Student: The target is a nucleotidyltransferase from Saganbacteria, with this sequence: MNDKFENLVSQYKKALLRLQDVMTKKKDEYIRDSAIQRFEFTYELAWKGMKAYLKEKGVIEINFPKDVIRTAFKAGLISDDPLWLDMVDTRNQTSHLYKESMAEDVYSKIKKYLPLFEKLNETLL

The starting antibody Fv, numbered sequentially along each chain, is: VH: EVQLVESGGGLVQPGGSLRLSCAASGFSISDYAIHWVRQAPGKGLEWVAGISLSRGRTYYADSVKGRFTISADTSKNTAYLQMNSLRAEDTAVYYCARAPPEFPYYFDYWGQGTLVTVSS VL: DIQMTQSPSSLSASVGDRVTITCRASQDIIVNLAWYQQKPGKAPKLLISWGNELESGVPSRFSGSGSGTDFTLTISSLQPEDFATYYCQQMDDYPLTFGQGTKVEIK

Computed backbone of the complex, before any changes:
Amino acid sequence: MNDKFENLVSQYKKALLRLQDVMTKKKDEYIRDSAIQRFEFTYELAWKGMKAYLKEKGVIEINFPKDVIRTAFKAGLISDDPLWLDMVDTRNQTSHLYKESMAEDVYSKIKKYLPLFEKLNETLL
Amino acid sequence: EVQLVESGGGLVQPGGSLRLSCAASGFSISDYAIHWVRQAPGKGLEWVAGISLSRGRTYYADSVKGRFTISADTSKNTAYLQMNSLRAEDTAVYYCARAPPEFPYYFDYWGQGTLVTVSS
Amino acid sequence: DIQMTQSPSSLSASVGDRVTITCRASQDIIVNLAWYQQKPGKAPKLLISWGNELESGVPSRFSGSGSGTDFTLTISSLQPEDFATYYCQQMDDYPLTFGQGTKVEIK
């Protein structure tokens, strides 16, 4: 693993810790919106970390999150958990929160993704 | 081709009002966030306000909160900045800028700017 | 608010020189940083996002590095068209904030 990959993994861990922290706070609309933003950053670094790992294994030209996730699954980096692909759909929802009920729906799902992020962090170490 | 065209700048007295427009083409403001960033003469860049219709959110810098209102009209594919209670320190070139829908926190395309001068 | 401090505020360099501009955040922003180029009389142009990701169409002589609080923009071999002011911008939290800029002049 090169220094660029190791730095990416370190920054992913920082993003995950910030997401875990905001999820311990008493919810209001500001905490909710902050949690959604931290989920977006954690998700982005997660799949970029997976992509960098796969590149080290000779897998190139995978540019879309679902393809990276499916390939990471086939490579044994992540488990066969349907929540990984569910998370991709939820991440896409974060760009379309024009109703408050949509923001509430995304927030309600973030907690179930934490174990996936935590397991990935352990594996990438 | 992505384009952003600002208009509505001019000379205004302190305490006055002005409305800036940002006409977008090559993309929909329903999908991409629009921000206003200003630059005082000879100075650096300062973020002012942002609107994401897809996320249902507006954001303001503290220096303009309560005085400026950002809005959008999807039928005209245009964002607006209503500036009230203008002060001399609001004198700047005002740029509108587009941000990606997946991360509306940095600016991938910019307009050419419109000058606002607040002077007696 | 997250304060962004650039250095130097200006520099002069010759064509072909390696140029380094630094940007420091007042708190840990991970890799949540963008770099912009602004030529005189023109709007800013995005060069780099996520600390080190080069935008499409930006020459490969531009590179970004760093994480946490300390970030660097490098121009590996300065060209005449690189005469501009460069800004960093944190994309971590509202309000979005810029560094004060670094003016690069060609000797």

Tutor: Every structure and binding outcome here comes from computation rather than measurement.

Student: What happens with S to Y at heavy-chain position 54?

Tutor: It is predicted to weaken binding sharply. S54, in CDR-H2, hydrogen-bonds to the backbone of target S95, while its own backbone pairs with target L97 and Y98. The variant cannot be placed reliably, perhaps because a ring crowds this close approach.

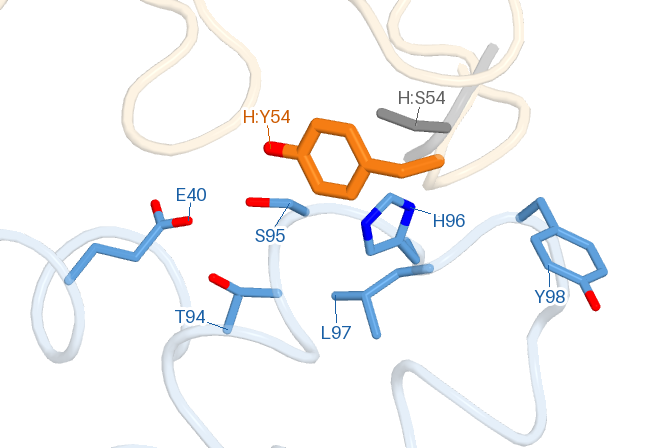
S to Y at heavy-chain position 54 near target S95, L97 and Y98, with the old side chain gray, the new one orange and the target's residues blue. These views use one predicted model apiece and draw its polar contacts as dashes; only those that persist from model to model count as bonds in the text.

Student: And F to Y at heavy-chain position 103?

Tutor: That candidate is expected to be a much weaker binder. F103, in CDR-H3, nestles against target E40, F41, E44 and R91. Tyrosine gives no dependable pose, so I can only infer that its hydroxyl is hard to accommodate there.

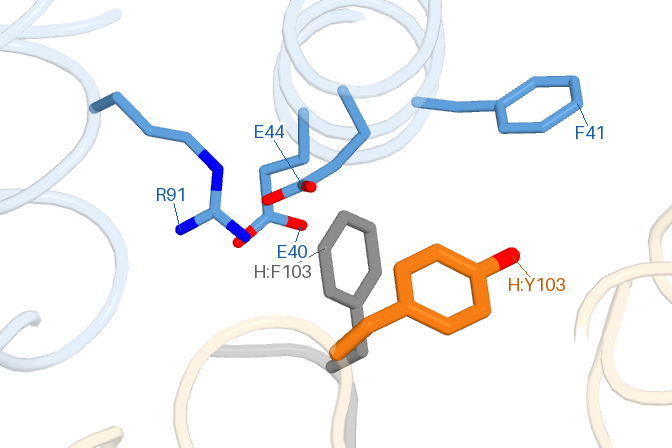
F to Y at heavy-chain position 103, with target E40, F41, E44 and R91.

Student: What about S to H at heavy-chain position 54?

Tutor: It is far inferior by the score, and its placement is uncertain. Histidine can form hydrogen bonds, but like tyrosine it is probably too bulky where serine meets the target backbone.

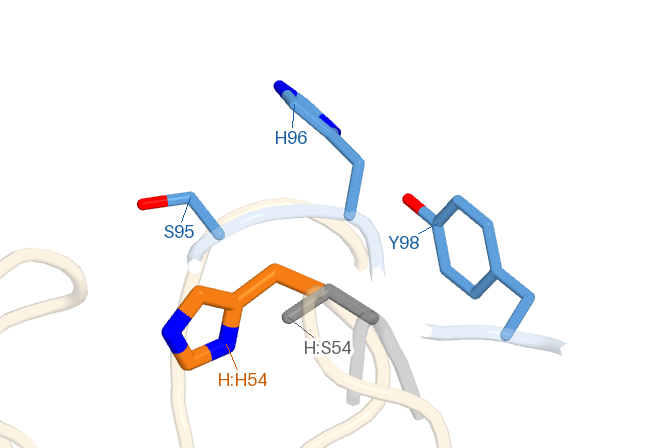
S to H at heavy-chain position 54, beside target S95, H96 and Y98.

Student: How does R to D at heavy-chain position 55 fare?

Tutor: The replacement is predicted to be strongly deleterious. R55, in CDR-H2, forms a salt bridge with target E40, hydrogen-bonds to the backbone of T94 and rests against S95, despite the like charge of target R91 nearby. No trustworthy pose emerges for aspartate, which is short and would be expected to repel E40.

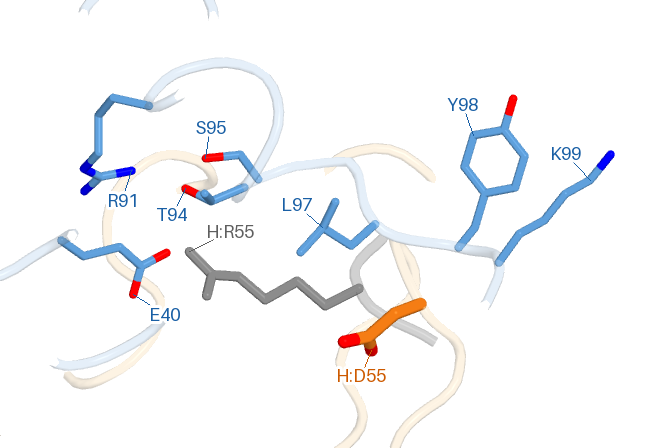
R to D at heavy-chain position 55, with target E40, R91, T94 and S95.

Student: And R to S at heavy-chain position 55?

Tutor: This too is predicted to weaken binding greatly, with no settled pose. Serine is uncharged, so repulsion cannot be the whole story; losing arginine's reach and its bridge to target E40 probably matters in itself.

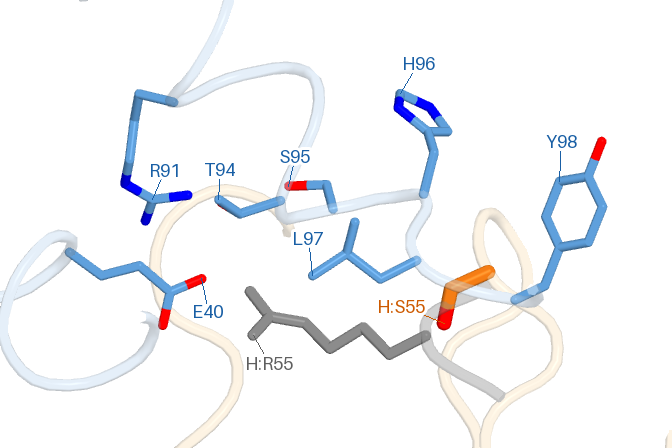
R to S at heavy-chain position 55, near target E40, R91, T94 and S95.

Student: What does R to Y at heavy-chain position 57 do?

Tutor: The result is expected to be a far weaker binder. R57, also in CDR-H2, forms salt bridges with target D33 and E100, although target R32 lies close. The variant's position is unresolved, but a neutral ring cannot supply those charge pairs.

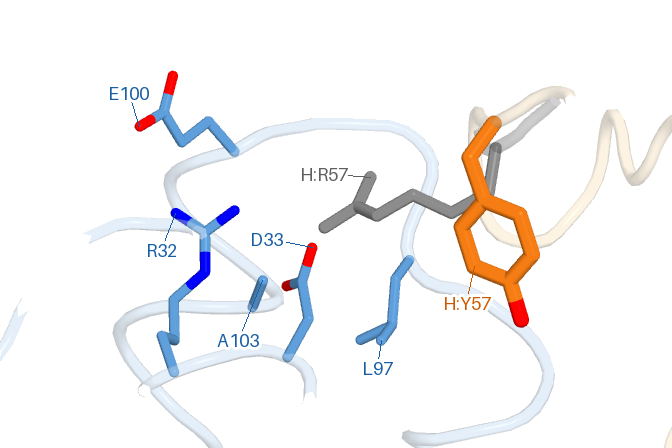
R to Y at heavy-chain position 57, with target R32, D33 and E100.

Student: What about L to P at heavy-chain position 53?

Tutor: It is inferior by the score. L53 only grazes target Y98, and the variant has no reliable pose, so the contacts explain little. Proline restricts the backbone and might distort CDR-H2 beside heavy-chain S54 and R55.

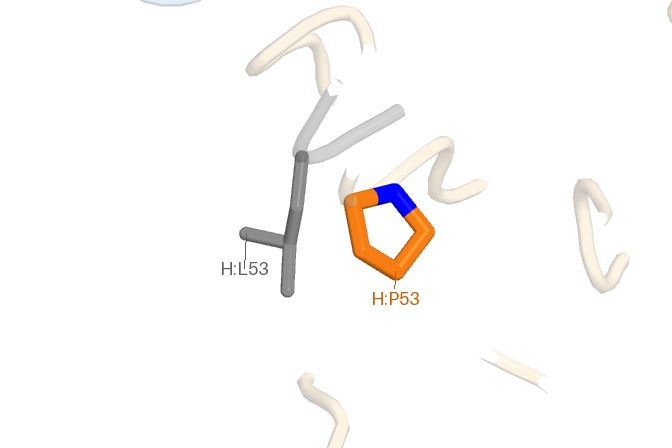
L to P at heavy-chain position 53, with no target residue close enough to be drawn.

Student: How about N to F at light-chain position 32?

Tutor: That is predicted to strengthen binding, and it becomes the best design so far. Both residues lie against target F41 from CDR-L1, but phenylalanine offers a broad nonpolar face, which probably suits that ring better than an amide does. The gain comes even though heavy-chain F103 loses contact with target E40, and light-chain W50 with target F41.

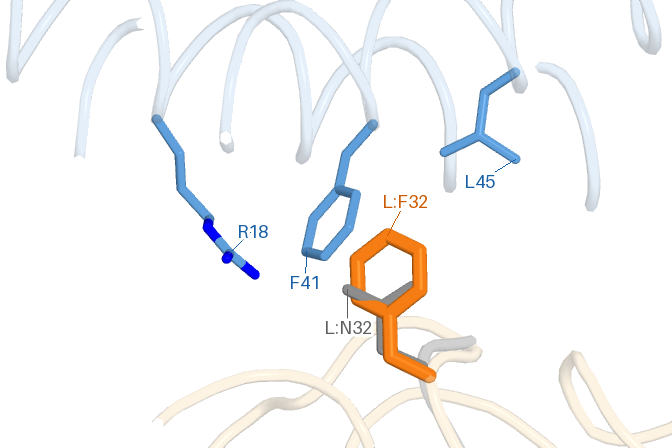
N to F at light-chain position 32, with target R18, F41 and L45.

Student: With light-chain F32 kept, what follows from R to S at heavy-chain position 57?

Tutor: Serine is predicted to be highly deleterious. In the best design so far, R57 pairs with target D33, whereas serine makes no lasting contact. Heavy-chain S54 also loses its backbone bond to target Y98. Since tyrosine fares badly too, the long, positive side chain seems to be what counts.

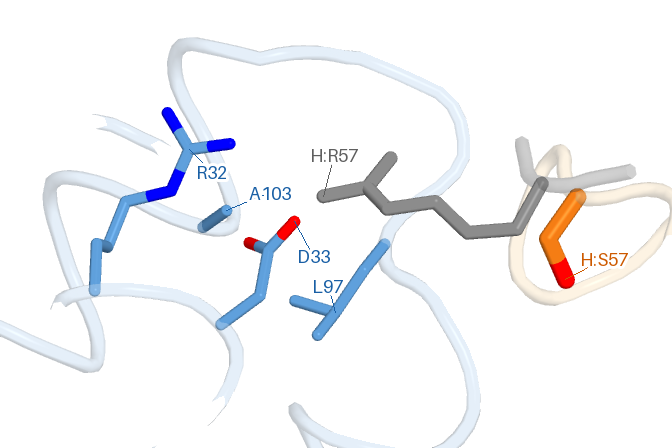
R to S at heavy-chain position 57, near target R32, D33, L97 and A103.

Student: And R to I at heavy-chain position 55?

Tutor: It scores as far inferior to the best design so far. Here R55 bridges to target E40 and leans on S95, while the variant cannot be docked with any certainty. Nonpolar bulk apparently cannot stand in for the charge.

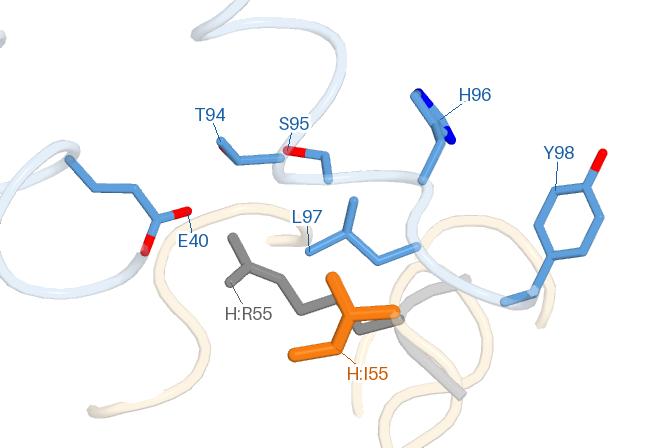
R to I at heavy-chain position 55, laid onto the earlier design's pose, with target E40, T94 and S95.

Student: What happens with E to Q at heavy-chain position 102?

Tutor: This replacement is predicted to be beneficial and is carried forward. E102, in CDR-H3, holds target R91 only through a backbone hydrogen bond, so there is no salt bridge to give up. Glutamine keeps that bond, adds another to R91 and fits against it, which plausibly explains the gain. Light-chain F32 now also reaches target L45.

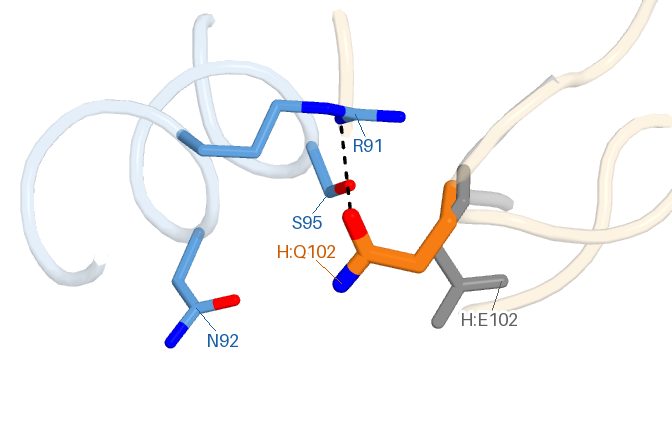
E to Q at heavy-chain position 102, with target R91, N92 and S95.

Student: On that background, what about F to Y at light-chain position 32?

Tutor: The candidate is expected to be a stronger binder, making it the best design so far. Tyrosine keeps the contacts with target F41 and L45, and its hydroxyl has no evident partner, so the local contacts do not explain the improvement.

Elsewhere, heavy-chain F103 gains contact with target E40 and E44, and light-chain D28 gains a backbone hydrogen bond to target R18. Light-chain W50 leaves target K48, and light-chain S67 loses its hydrogen bonds to target N7 and Q11. The interface may be settling into a better arrangement.

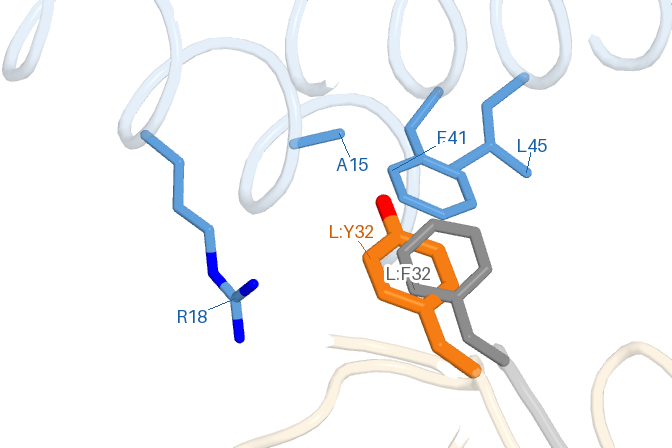
F to Y at light-chain position 32, with target A15, R18, F41 and L45.

Student: And E to D at light-chain position 53?

Tutor: It is predicted to be neutral, so glutamate stays. Either acid forms the salt bridge from CDR-L2 to target K48, whose flexible side chain can presumably adjust to a shorter partner.

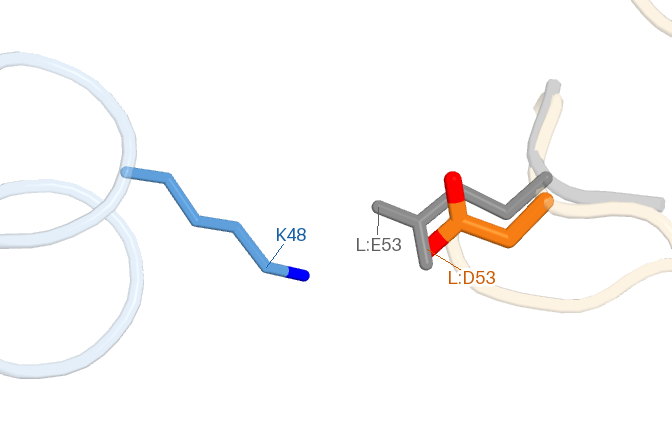
E to D at light-chain position 53, beside target K48.

Student: What does R to K at heavy-chain position 55 do?

Tutor: Lysine is predicted to weaken binding, though less severely than the earlier replacements here. It keeps the bridge to target E40 and adds a hydrogen bond to the backbone of T94. However, it no longer rests on target S95, and heavy-chain S54 loses its bond to that residue's backbone. Charge seems to do part of the job, with arginine's longer shape and flat tip perhaps doing the rest.

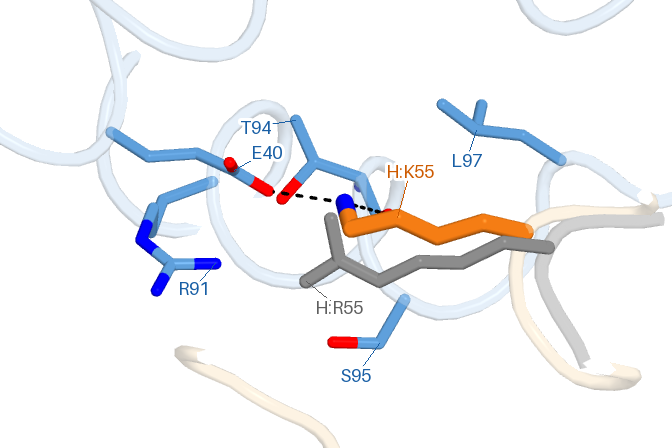
R to K at heavy-chain position 55, with target E40, R91, T94 and S95.

Student: How does Y to L at light-chain position 32 compare?

Tutor: It is expected to be a much weaker binder. Leucine still touches target F41 but misses L45, which light-chain W50 picks up. Heavy-chain F103 loses target E40 and E44, and light-chain D28 loses its bond to target R18. Light-chain S67 regains its bonds to target N7 and Q11, apparently without compensating. Taken with asparagine, phenylalanine and tyrosine, this suggests the site prefers an aromatic ring over mere hydrophobicity.

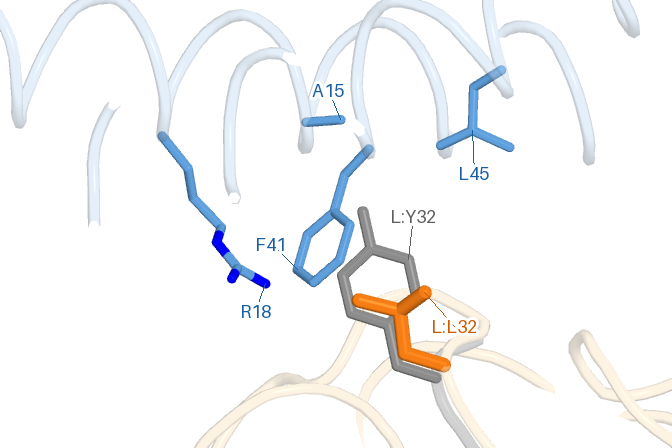
Y to L at light-chain position 32, near target A15, R18, F41 and L45.

Student: And R to L at heavy-chain position 55?

Tutor: The change is predicted to be severely deleterious. The bridge to target E40 disappears, and leucine only brushes target H96, L97 and Y98. Heavy-chain S54 loses its backbone bond to target L97, and heavy-chain R57 its bridge to target E100, suggesting that R55 helps seat the whole loop.

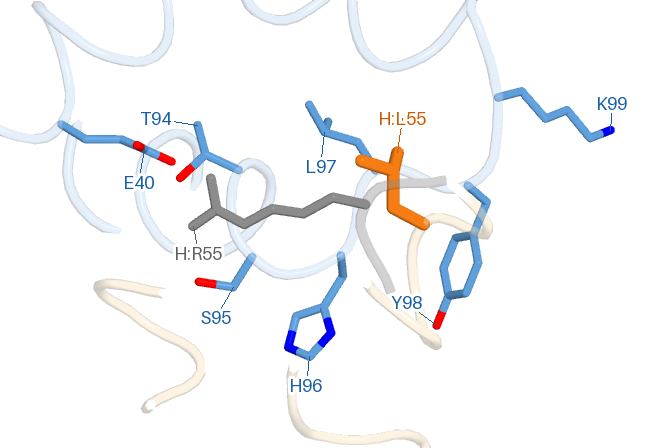
R to L at heavy-chain position 55, with target E40, H96, L97 and Y98.

Student: Which design comes out best overall?

Tutor: The one with N to Y at light-chain position 32, reached through F, and E to Q at heavy-chain position 102. It is far superior to the start by the score, and its interface is confidently modelled. Its sequence is: VH: EVQLVESGGGLVQPGGSLRLSCAASGFSISDYAIHWVRQAPGKGLEWVAGISLSRGRTYYADSVKGRFTISADTSKNTAYLQMNSLRAEDTAVYYCARAPPQFPYYFDYWGQGTLVTVSS VL: DIQMTQSPSSLSASVGDRVTITCRASQDIIVYLAWYQQKPGKAPKLLISWGNELESGVPSRFSGSGSGTDFTLTISSLQPEDFATYYCQQMDDYPLTFGQGTKVEIK

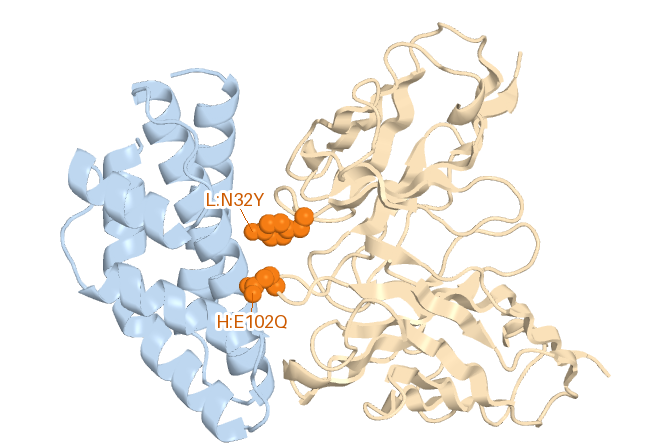
The whole final complex, with the target pale blue, the binder pale orange and the side chains that differ from the start as orange spheres.

Student: So what does this target want from a binder?

Tutor: In the heavy chain, the predictions favor a small serine at 54 against the backbone of target S95 and L97, arginine at 55 for target E40, and arginine at 57 for target D33 and E100. They also favor glutamine at 102 beside target R91, and phenylalanine at 103 against target E40, F41 and E44.

In the light chain, they favor an aromatic ring at 32, preferably tyrosine, over target F41 and L45, and accept either acid at 53 for target K48. Heavy-chain P101 and Y105 and light-chain D28, I30, V31, W50 and D92 also carry the modelled interface, but their preferences are untested.

The predictions argue against proline at heavy-chain 53, rings at heavy-chain 54, tyrosine at heavy-chain 103, leucine at light-chain 32, and giving up the arginine at heavy-chain 55 or 57.